A nanobody approaching this site on bacterial 2-iminobutanoate/2-iminopropanoate deaminase faces a chemically mixed surface. Its helices and loops offer small hydrophobic patches and exposed backbone, interspersed with glutamates and many arginines, so a binder has to cover the nonpolar parts while accommodating charges of both signs. All structures and binding effects described here came from computation, not experiment.

Target sequence: MVGWNNEVTFESDDFVDQVRRALQNIVTLLAEAGGRPEHLVRLVWYVTDREEYLRSQEALGRAYREVIGRHYPAMSVVEVKGLVEPGAKVEIEATAVIPDGDERPGREHRRGRREGGK

Starting nanobody: EVQLVESGGGQVETGGSLRLSCQASGSTSSIIVMAWFRQRPGKEREFVATIHISNGDTTYGSSVKGRFTISRDNAKSTVYLQMNSLKPEDTAVYYCYAVSYKSSSWGQGTQVTVSS

In silico complex, binder last:
Amino acid sequence: MVGWNNEVTFESDDFVDQVRRALQNIVTLLAEAGGRPEHLVRLVWYVTDREEYLRSQEALGRAYREVIGRHYPAMSVVEVKGLVEPGAKVEIEATAVIPDGDERPGREHRRGRREGGK
Amino acid sequence: EVQLVESGGGQVETGGSLRLSCQASGSTSSIIVMAWFRQRPGKEREFVATIHISNGDTTYGSSVKGRFTISRDNAKSTVYLQMNSLKPEDTAVYYCYAVSYKSSSWGQGTQVTVSS
């Protein structure tokens, strides 16, 4: 659904669509590490248009709940003059802590420590 | 709350193909991402592939990219792993994994054995 302009409000959804995609990418990275959204401890949002962010709150809240759920880690939202990727309105950085515990059966499933492919 | 059942494992010769299935039940509407992992003999469990349930976007581990394809059938709450050009090093127990807002779930695993 990238770049879709809803015919009803073709421009108001670009920002929310970018946010949804960024959050989906974060969940994919969590899944790759055997984690889930509850493991998020911090999100930093970089937006290029503070007013668009503020007026989009209802749609953003819905997108967030659909992708992340009702887990709200520490968050900061910062307006920047621009992002390196052309056309980008938002970038979201995520930090997560995935406990090494009863996730069985692979207690050593943290891939980053293997360094097998050096 | 979400239960996962894998099927489709078995024995196959090098160069062959298999299709794994993972059917989810329970609170399936809460699932955001489903994934396949595998644990090869003597190795740690490793990532194979993911699929976002809502939009179908996929990612793959480097050792399987181009040979394996993950897909979904949302009406059946099922994801598949099509495994082509199988090699002996693909021999492993394959696990389905589902991520939802408040939990994650692992399946019991299905054995895939690729013979020389």

Residues are numbered sequentially along each chain, not by an antibody scheme. Every replacement was made in the binder and compared with the template, the best design up to that point.

In the starting model, binder Ile32 and Val33 of CDR1 lay against target Val27, while CDR2 engaged target Gln24. The binder's framework residues Phe37 and Phe47 rested on target Glu32, and CDR3 reached the target loops around Gly34 and Gly69.

## Step 1: position 97

The CDR3 replacement p.Tyr97Leu was predicted to destabilize the complex. Tyr97 had packed against target Ala31 and Gly34 and hydrogen-bonded to the backbone of Gly34 and Gly35. The leucine variant could not be placed reliably. Leucine is hydrophobic but has neither a flat ring nor a hydroxyl, which probably matter against a glycine-rich turn.

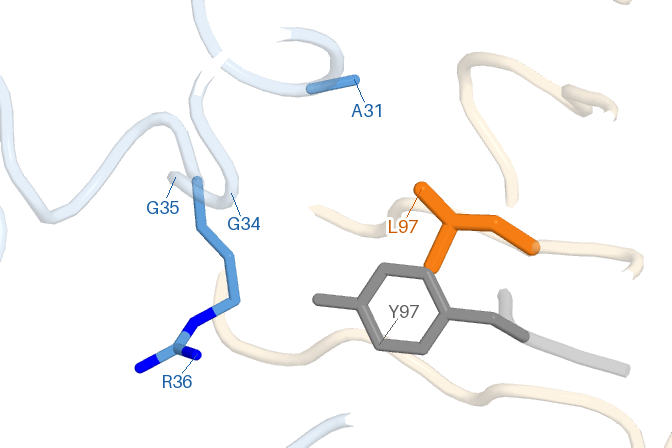
p.Tyr97Leu beside target Ala31, Gly34, Gly35 and Arg36, with the old side chain gray, the new one orange and target residues blue. These views use one predicted model apiece and draw its polar contacts as dashes; the text goes by what most predictions agree on, which may be fewer bonds.

## Step 2: positions 52 and 101

The pair p.His52Tyr/p.Tyr101Gly ranked worse. In CDR2, His52 had rested on target Gln24. In CDR3, Tyr101 had lain along target Gly69, Arg70 and His71, hydrogen-bonding to the Arg70 backbone. No dependable binding mode emerged, and the effect of enlarging one side chain could not be separated from that of removing the other.

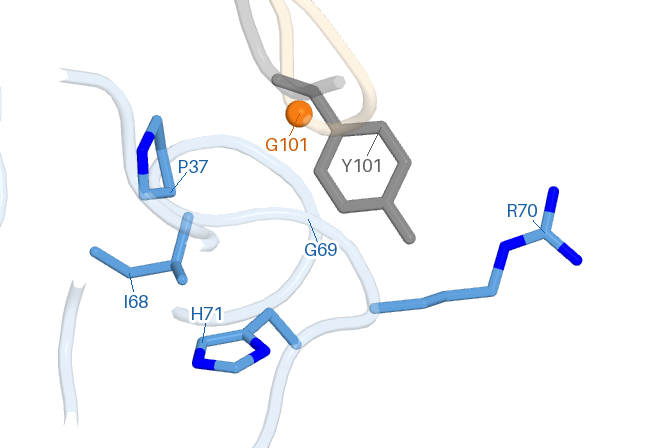
p.Tyr101Gly near target Gly69, Arg70 and His71.

## Step 3: positions 54 and 101

Combining p.Ser54Glu/p.Tyr101Pro gave a better predicted binder, which became the template. In CDR2, the hydrogen bond from Ser54 to target Gln24 gave way to a glancing contact. Pro101 kept only target Gly69 among the tyrosine's partners, and the binder shifted. These diminished contacts did not explain the gain. Proline may have stiffened CDR3, but neither replacement could be credited alone.

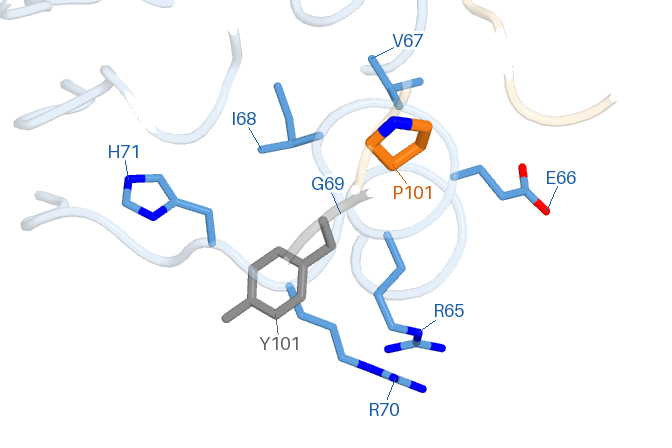
p.Tyr101Pro beside the target stretch from Arg65 to His71.

## Step 4: position 104

In CDR3, p.Ser104Glu was expected to reduce affinity sharply. Ser104 had packed against target Arg36. An acid might seem a natural partner for that arginine, but the variant's placement was too uncertain to establish any salt bridge.

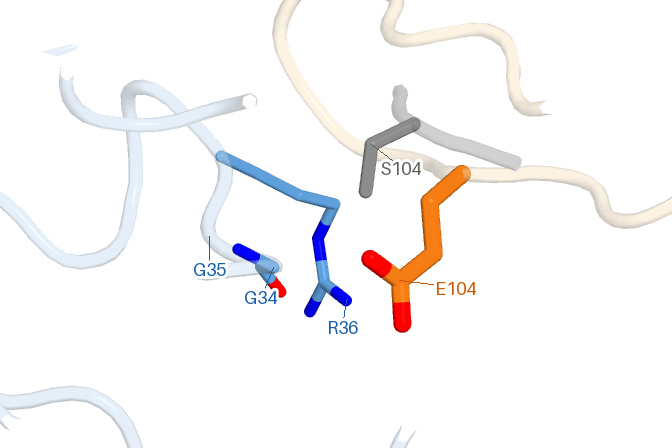
p.Ser104Glu near target Gly34, Gly35 and Arg36.

## Step 5: position 100

Another CDR3 replacement, p.Ser100Ile, was predicted to be deleterious. Serine and isoleucine each only grazed target Pro37. The added hydrophobic bulk found no new partner, and the contacts did not account for the loss.

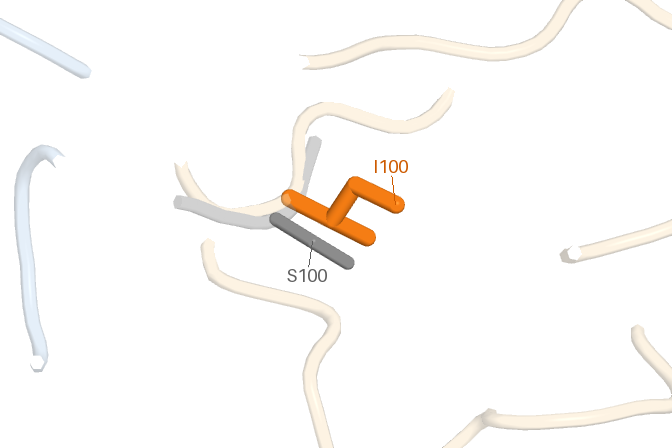
p.Ser100Ile, with no target residue close enough to be drawn.

## Step 6: position 97

With p.Tyr97Trp, the design ranked worse. The template's tyrosine covered target Ala31 and Gly34 and hydrogen-bonded to the Gly35 backbone, whereas the tryptophan variant had no well-defined pose. Aromaticity alone was apparently insufficient, as indole is larger and positions its hydrogen-bond donor differently.

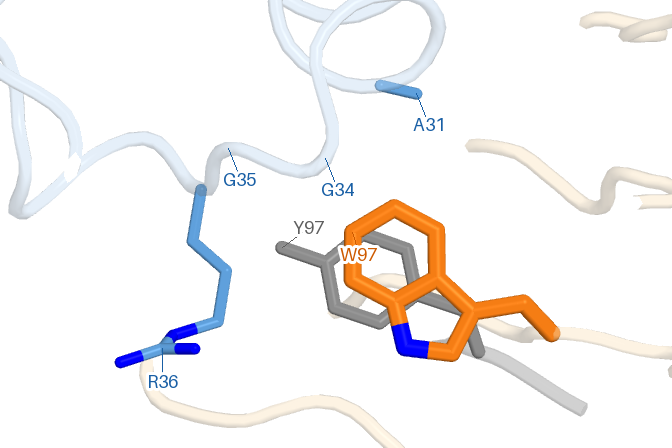
p.Tyr97Trp beside target Ala31, Gly34, Gly35 and Arg36.

## Step 7: position 104

The replacement p.Ser104Thr yielded a poorer predicted binder. Serine's contact with target Arg36 gave way to an uncertain arrangement of the complex. Threonine retains the hydroxyl and adds only a methyl, suggesting that this spot tolerated little extra bulk or branching.

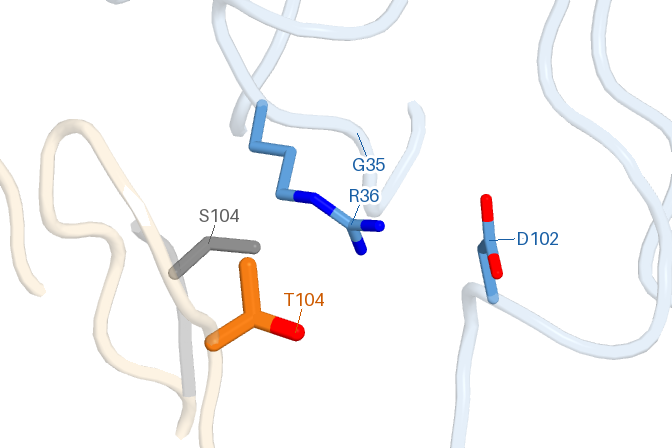
p.Ser104Thr near target Gly35, Arg36 and Asp102.

## Step 8: position 104

Introducing p.Ser104Asp was predicted to destabilize the complex. Again, a serine resting on target Arg36 was exchanged for a residue whose contacts could not be assigned with confidence. A shorter acid fared worse than serine too, so opposite charge did not seem enough here.

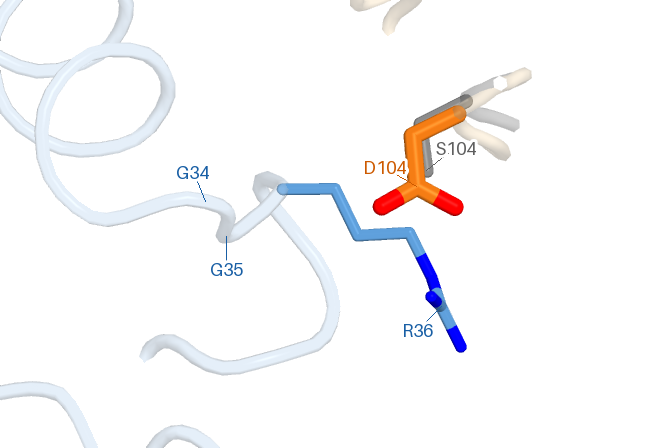
p.Ser104Asp, laid onto the template's pose, near target Gly34, Gly35 and Arg36.

## Step 9: position 99

The CDR3 replacement p.Val99Leu was expected to reduce affinity. Val99 had packed against target Ala31 and Arg36, where a helix runs into a loop. With leucine, the model settled on no convincing pose. Its longer reach may have crowded a space suited to compact valine.

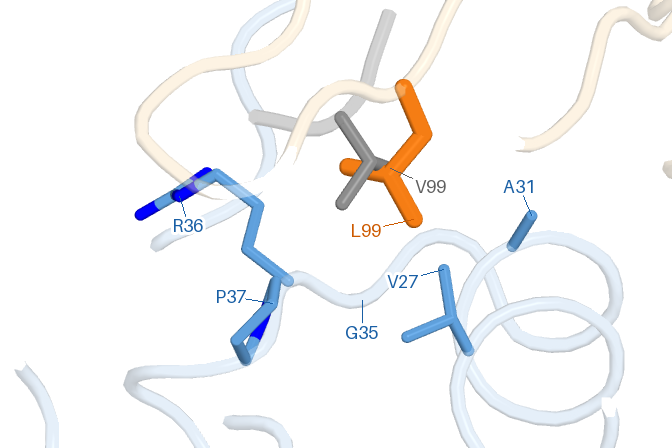
p.Val99Leu among target Val27, Ala31, Gly35, Arg36 and Pro37.

## Step 10: position 103

In CDR3, p.Ser103Gly was predicted to stabilize the complex substantially, and it was carried into the template. Position 103 merely brushed target Arg36 both before and after, so direct contacts did not explain the improvement. The pose did shift. Glycine permits backbone angles that other residues disfavor, and it may have let the loop seat more comfortably.

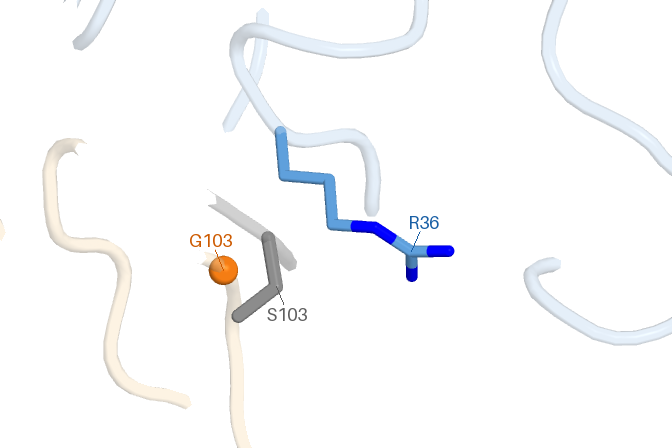
p.Ser103Gly near target Arg36.

## Step 11: position 52

The CDR2 replacement p.His52Ile was expected to enhance affinity and joined the template. Isoleucine packed on target Gln24, as histidine had, perhaps fitting its aliphatic stem better.

The contacts changed elsewhere. Binder Glu54 gained a salt bridge with target Arg20, binder Ile32 packed on target Val67, and framework Arg45 met target Arg104. Binder Phe37 and Thr50 lost contact with target Gly34 and Glu32, respectively. The benefit may therefore have come from resettling the wider interface.

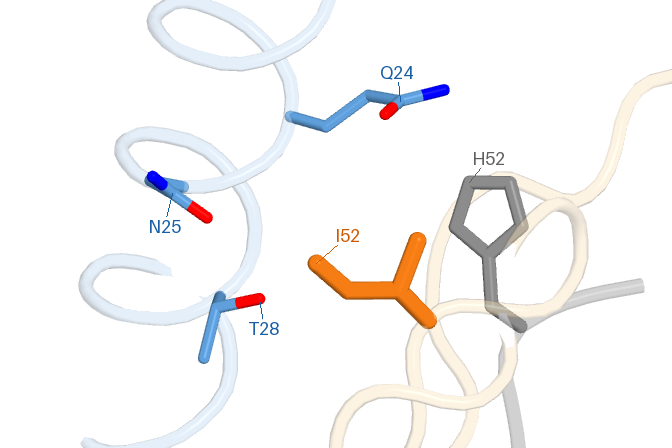
p.His52Ile beside target Gln24, Asn25 and Thr28.

## Step 12: positions 52 and 101

Together, p.Ile52Phe/p.Pro101Arg ranked far worse. Ile52 had rested on target Gln24, while Pro101 by now packed on target Val67 and made a backbone hydrogen bond to His71. The variant gave no trustworthy arrangement. Both new side chains were bulkier, and either could have been responsible.

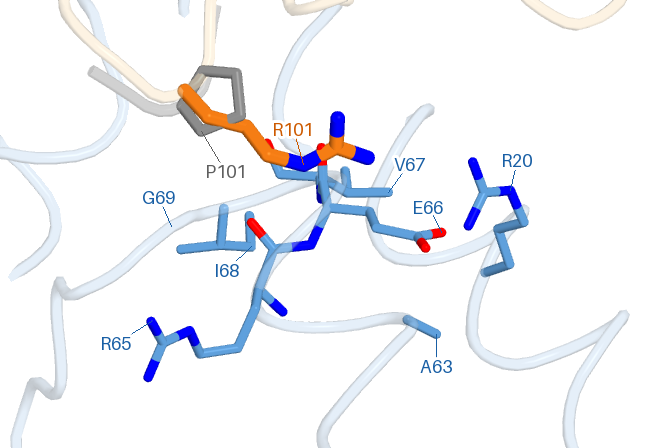
p.Pro101Arg, laid onto the template's pose, near target Arg65, Glu66, Val67, Ile68 and Gly69.

## Step 13: position 29

In CDR1, p.Ser29Tyr was predicted to be strongly deleterious. Neither residue made lasting contact with the target, although binder Arg45 lost its packing on target Arg104. That distant change hardly explained so large a penalty, and an indirect effect on CDR1 shape remained a conjecture.

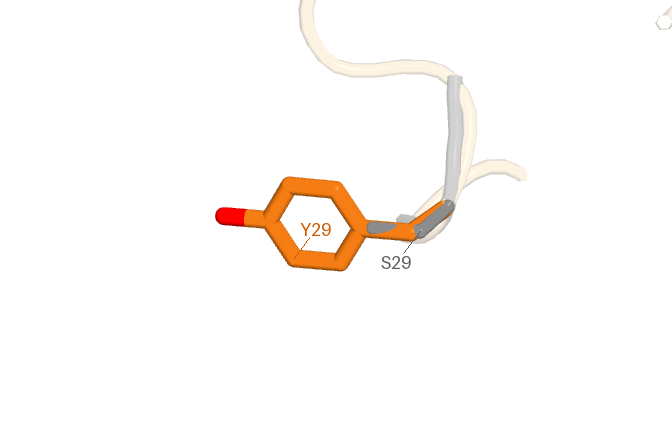
p.Ser29Tyr, with the template laid onto the new pose and no target residue close enough to be drawn.

## Step 14: position 54

The charge reversal p.Glu54Lys produced a poorer predicted binder. Glu54 had formed a salt bridge with target Arg20 and a hydrogen bond to Gln24. Lysine held no persistent contact, and new packing between binder Arg45 and target Glu103 did not compensate. The result suggested that negative charge suited this position better than positive charge.

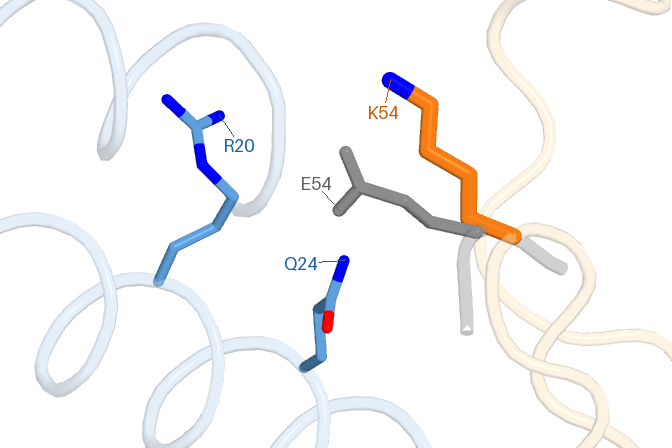
p.Glu54Lys near target Arg20 and Gln24.

## Step 15: position 104

With p.Ser104Arg, affinity was expected to fall markedly. Serine had simply packed on target Arg36. Arginine kept that contact, hydrogen-bonded to the backbone of target Gly34 and Asp102, and packed against Asp102, forming a salt bridge. Binder Phe37 and Arg45 also gained contacts with target Gly34 and Glu103, respectively.

However, the new positive charge sat close to target Arg36, and binder Pro101 lost its backbone bond to target His71. Repulsion may have contributed, but since acids and threonine also ranked below serine, size was the more plausible common cause.

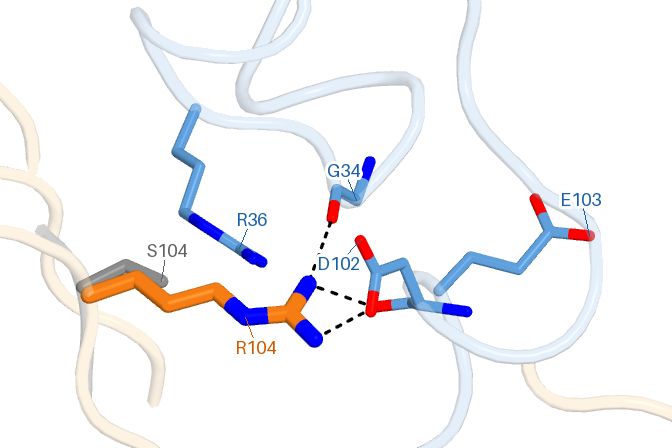
p.Ser104Arg among target Gly34, Arg36, Asp102 and Glu103.

## Step 16: positions 28 and 101

The combination p.Thr28Ile/p.Pro101Arg was predicted to destabilize the complex severely. Binder position 28, in CDR1, had no stable target contact in either form. Arg101 exchanged proline's contacts with target Val67 and His71 for packing and a hydrogen bond to the backbone at Glu66, and the binder moved. Arg101 had now appeared in two much poorer designs, which made it suspect, although it was never tested alone.

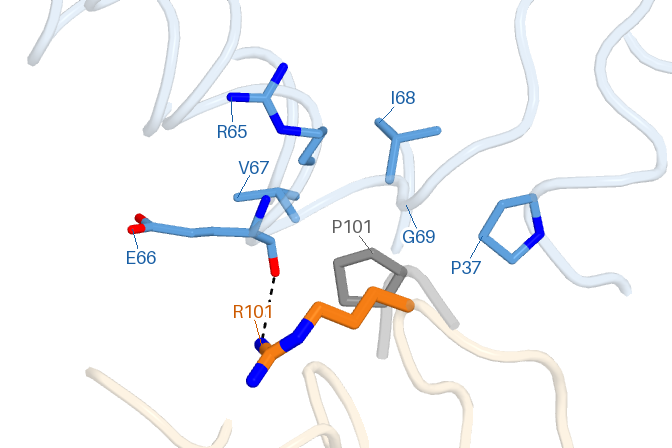
p.Pro101Arg near target Pro37, Arg65, Glu66, Val67, Ile68 and Gly69.

## Step 17: position 53

In CDR2, p.Ile53Tyr ranked worse. Neither side chain engaged the target consistently, so the contacts offered no explanation. Lying between binder Ile52 and Glu54, this residue may have influenced how the loop presented them.

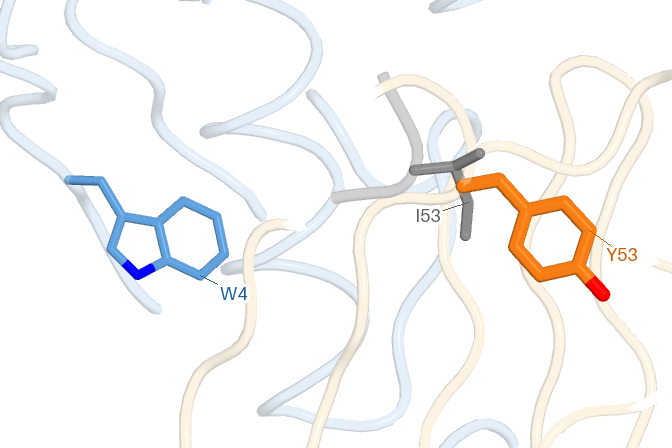
p.Ile53Tyr with target Trp4.

## Step 18: position 97

The replacement p.Tyr97Ser was expected to reduce affinity greatly. Tyrosine's packing on target Ala31 and Gly34 and its bonds to the Gly34 and Gly35 backbone disappeared, with no steady contact in their place. Binder Arg45 also parted from target Arg104, and binder Pro101 lost its bond to target His71. Taken with leucine and tryptophan, this suggested that the site needed both the ring and a hydroxyl held at tyrosine's reach.

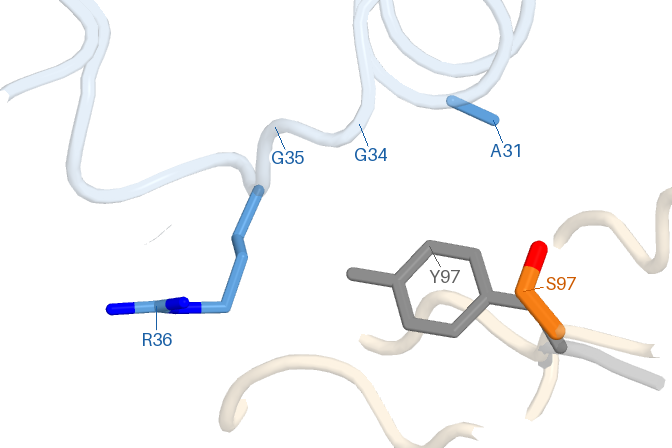
p.Tyr97Ser beside target Ala31, Gly34, Gly35 and Arg36.

## The resulting design

The best design was the template from step 11, carrying p.His52Ile/p.Ser54Glu/p.Tyr101Pro/p.Ser103Gly. It ranked far better than the starting nanobody, and its interface was predicted with confidence.

Final sequence: EVQLVESGGGQVETGGSLRLSCQASGSTSSIIVMAWFRQRPGKEREFVATIIIENGDTTYGSSVKGRFTISRDNAKSTVYLQMNSLKPEDTAVYYCYAVSPKGSSWGQGTQVTVSS

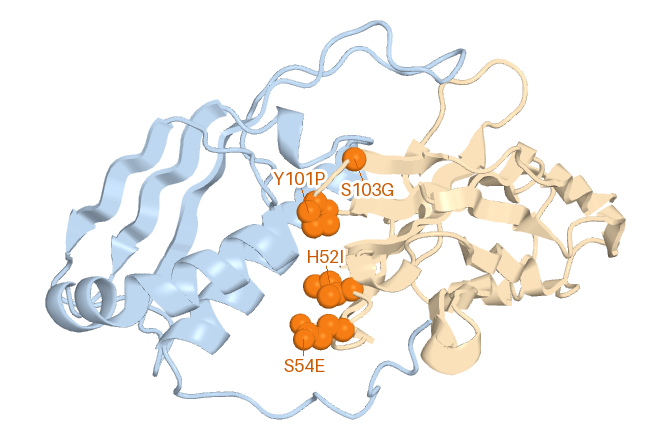
The final complex, with the target pale blue, the binder pale orange and side chains that differ from the start shown as orange spheres.

## What the predictions favored

In CDR3, the predictions favored Tyr97 for covering target Ala31 and Gly34 and bonding to the glycine turn. They preferred compact Val99 against target Val27, Ala31, Arg36 and Pro37, and small Ser104 beside target Arg36. Gly103 gave the largest isolated gain, possibly through loop shape. Pro101 fitted against target Val67 and bonded to His71, though its own contribution was never isolated.

In CDR2, they favored aliphatic Ile52 on target Gln24 and acidic Glu54 facing target Arg20. The remaining interface was left untested. Binder Ile32 and Val33 covered the patch around target Val27, while binder Phe37, Phe47 and Thr59 engaged target Glu32. Framework Glu44 and Arg45 lay near like charges, at target Glu108 and at Arg104 and Arg107, respectively.

The predictions argued against exchanging Tyr97, enlarging binder positions 99 or 104, and putting positive charge at 54. Added bulk at 29, 53 or 100 was also disfavored, despite little or no target contact there. More tentatively, since they appeared only in paired replacements, phenylalanine or tyrosine at 52 and arginine at 101 looked best avoided.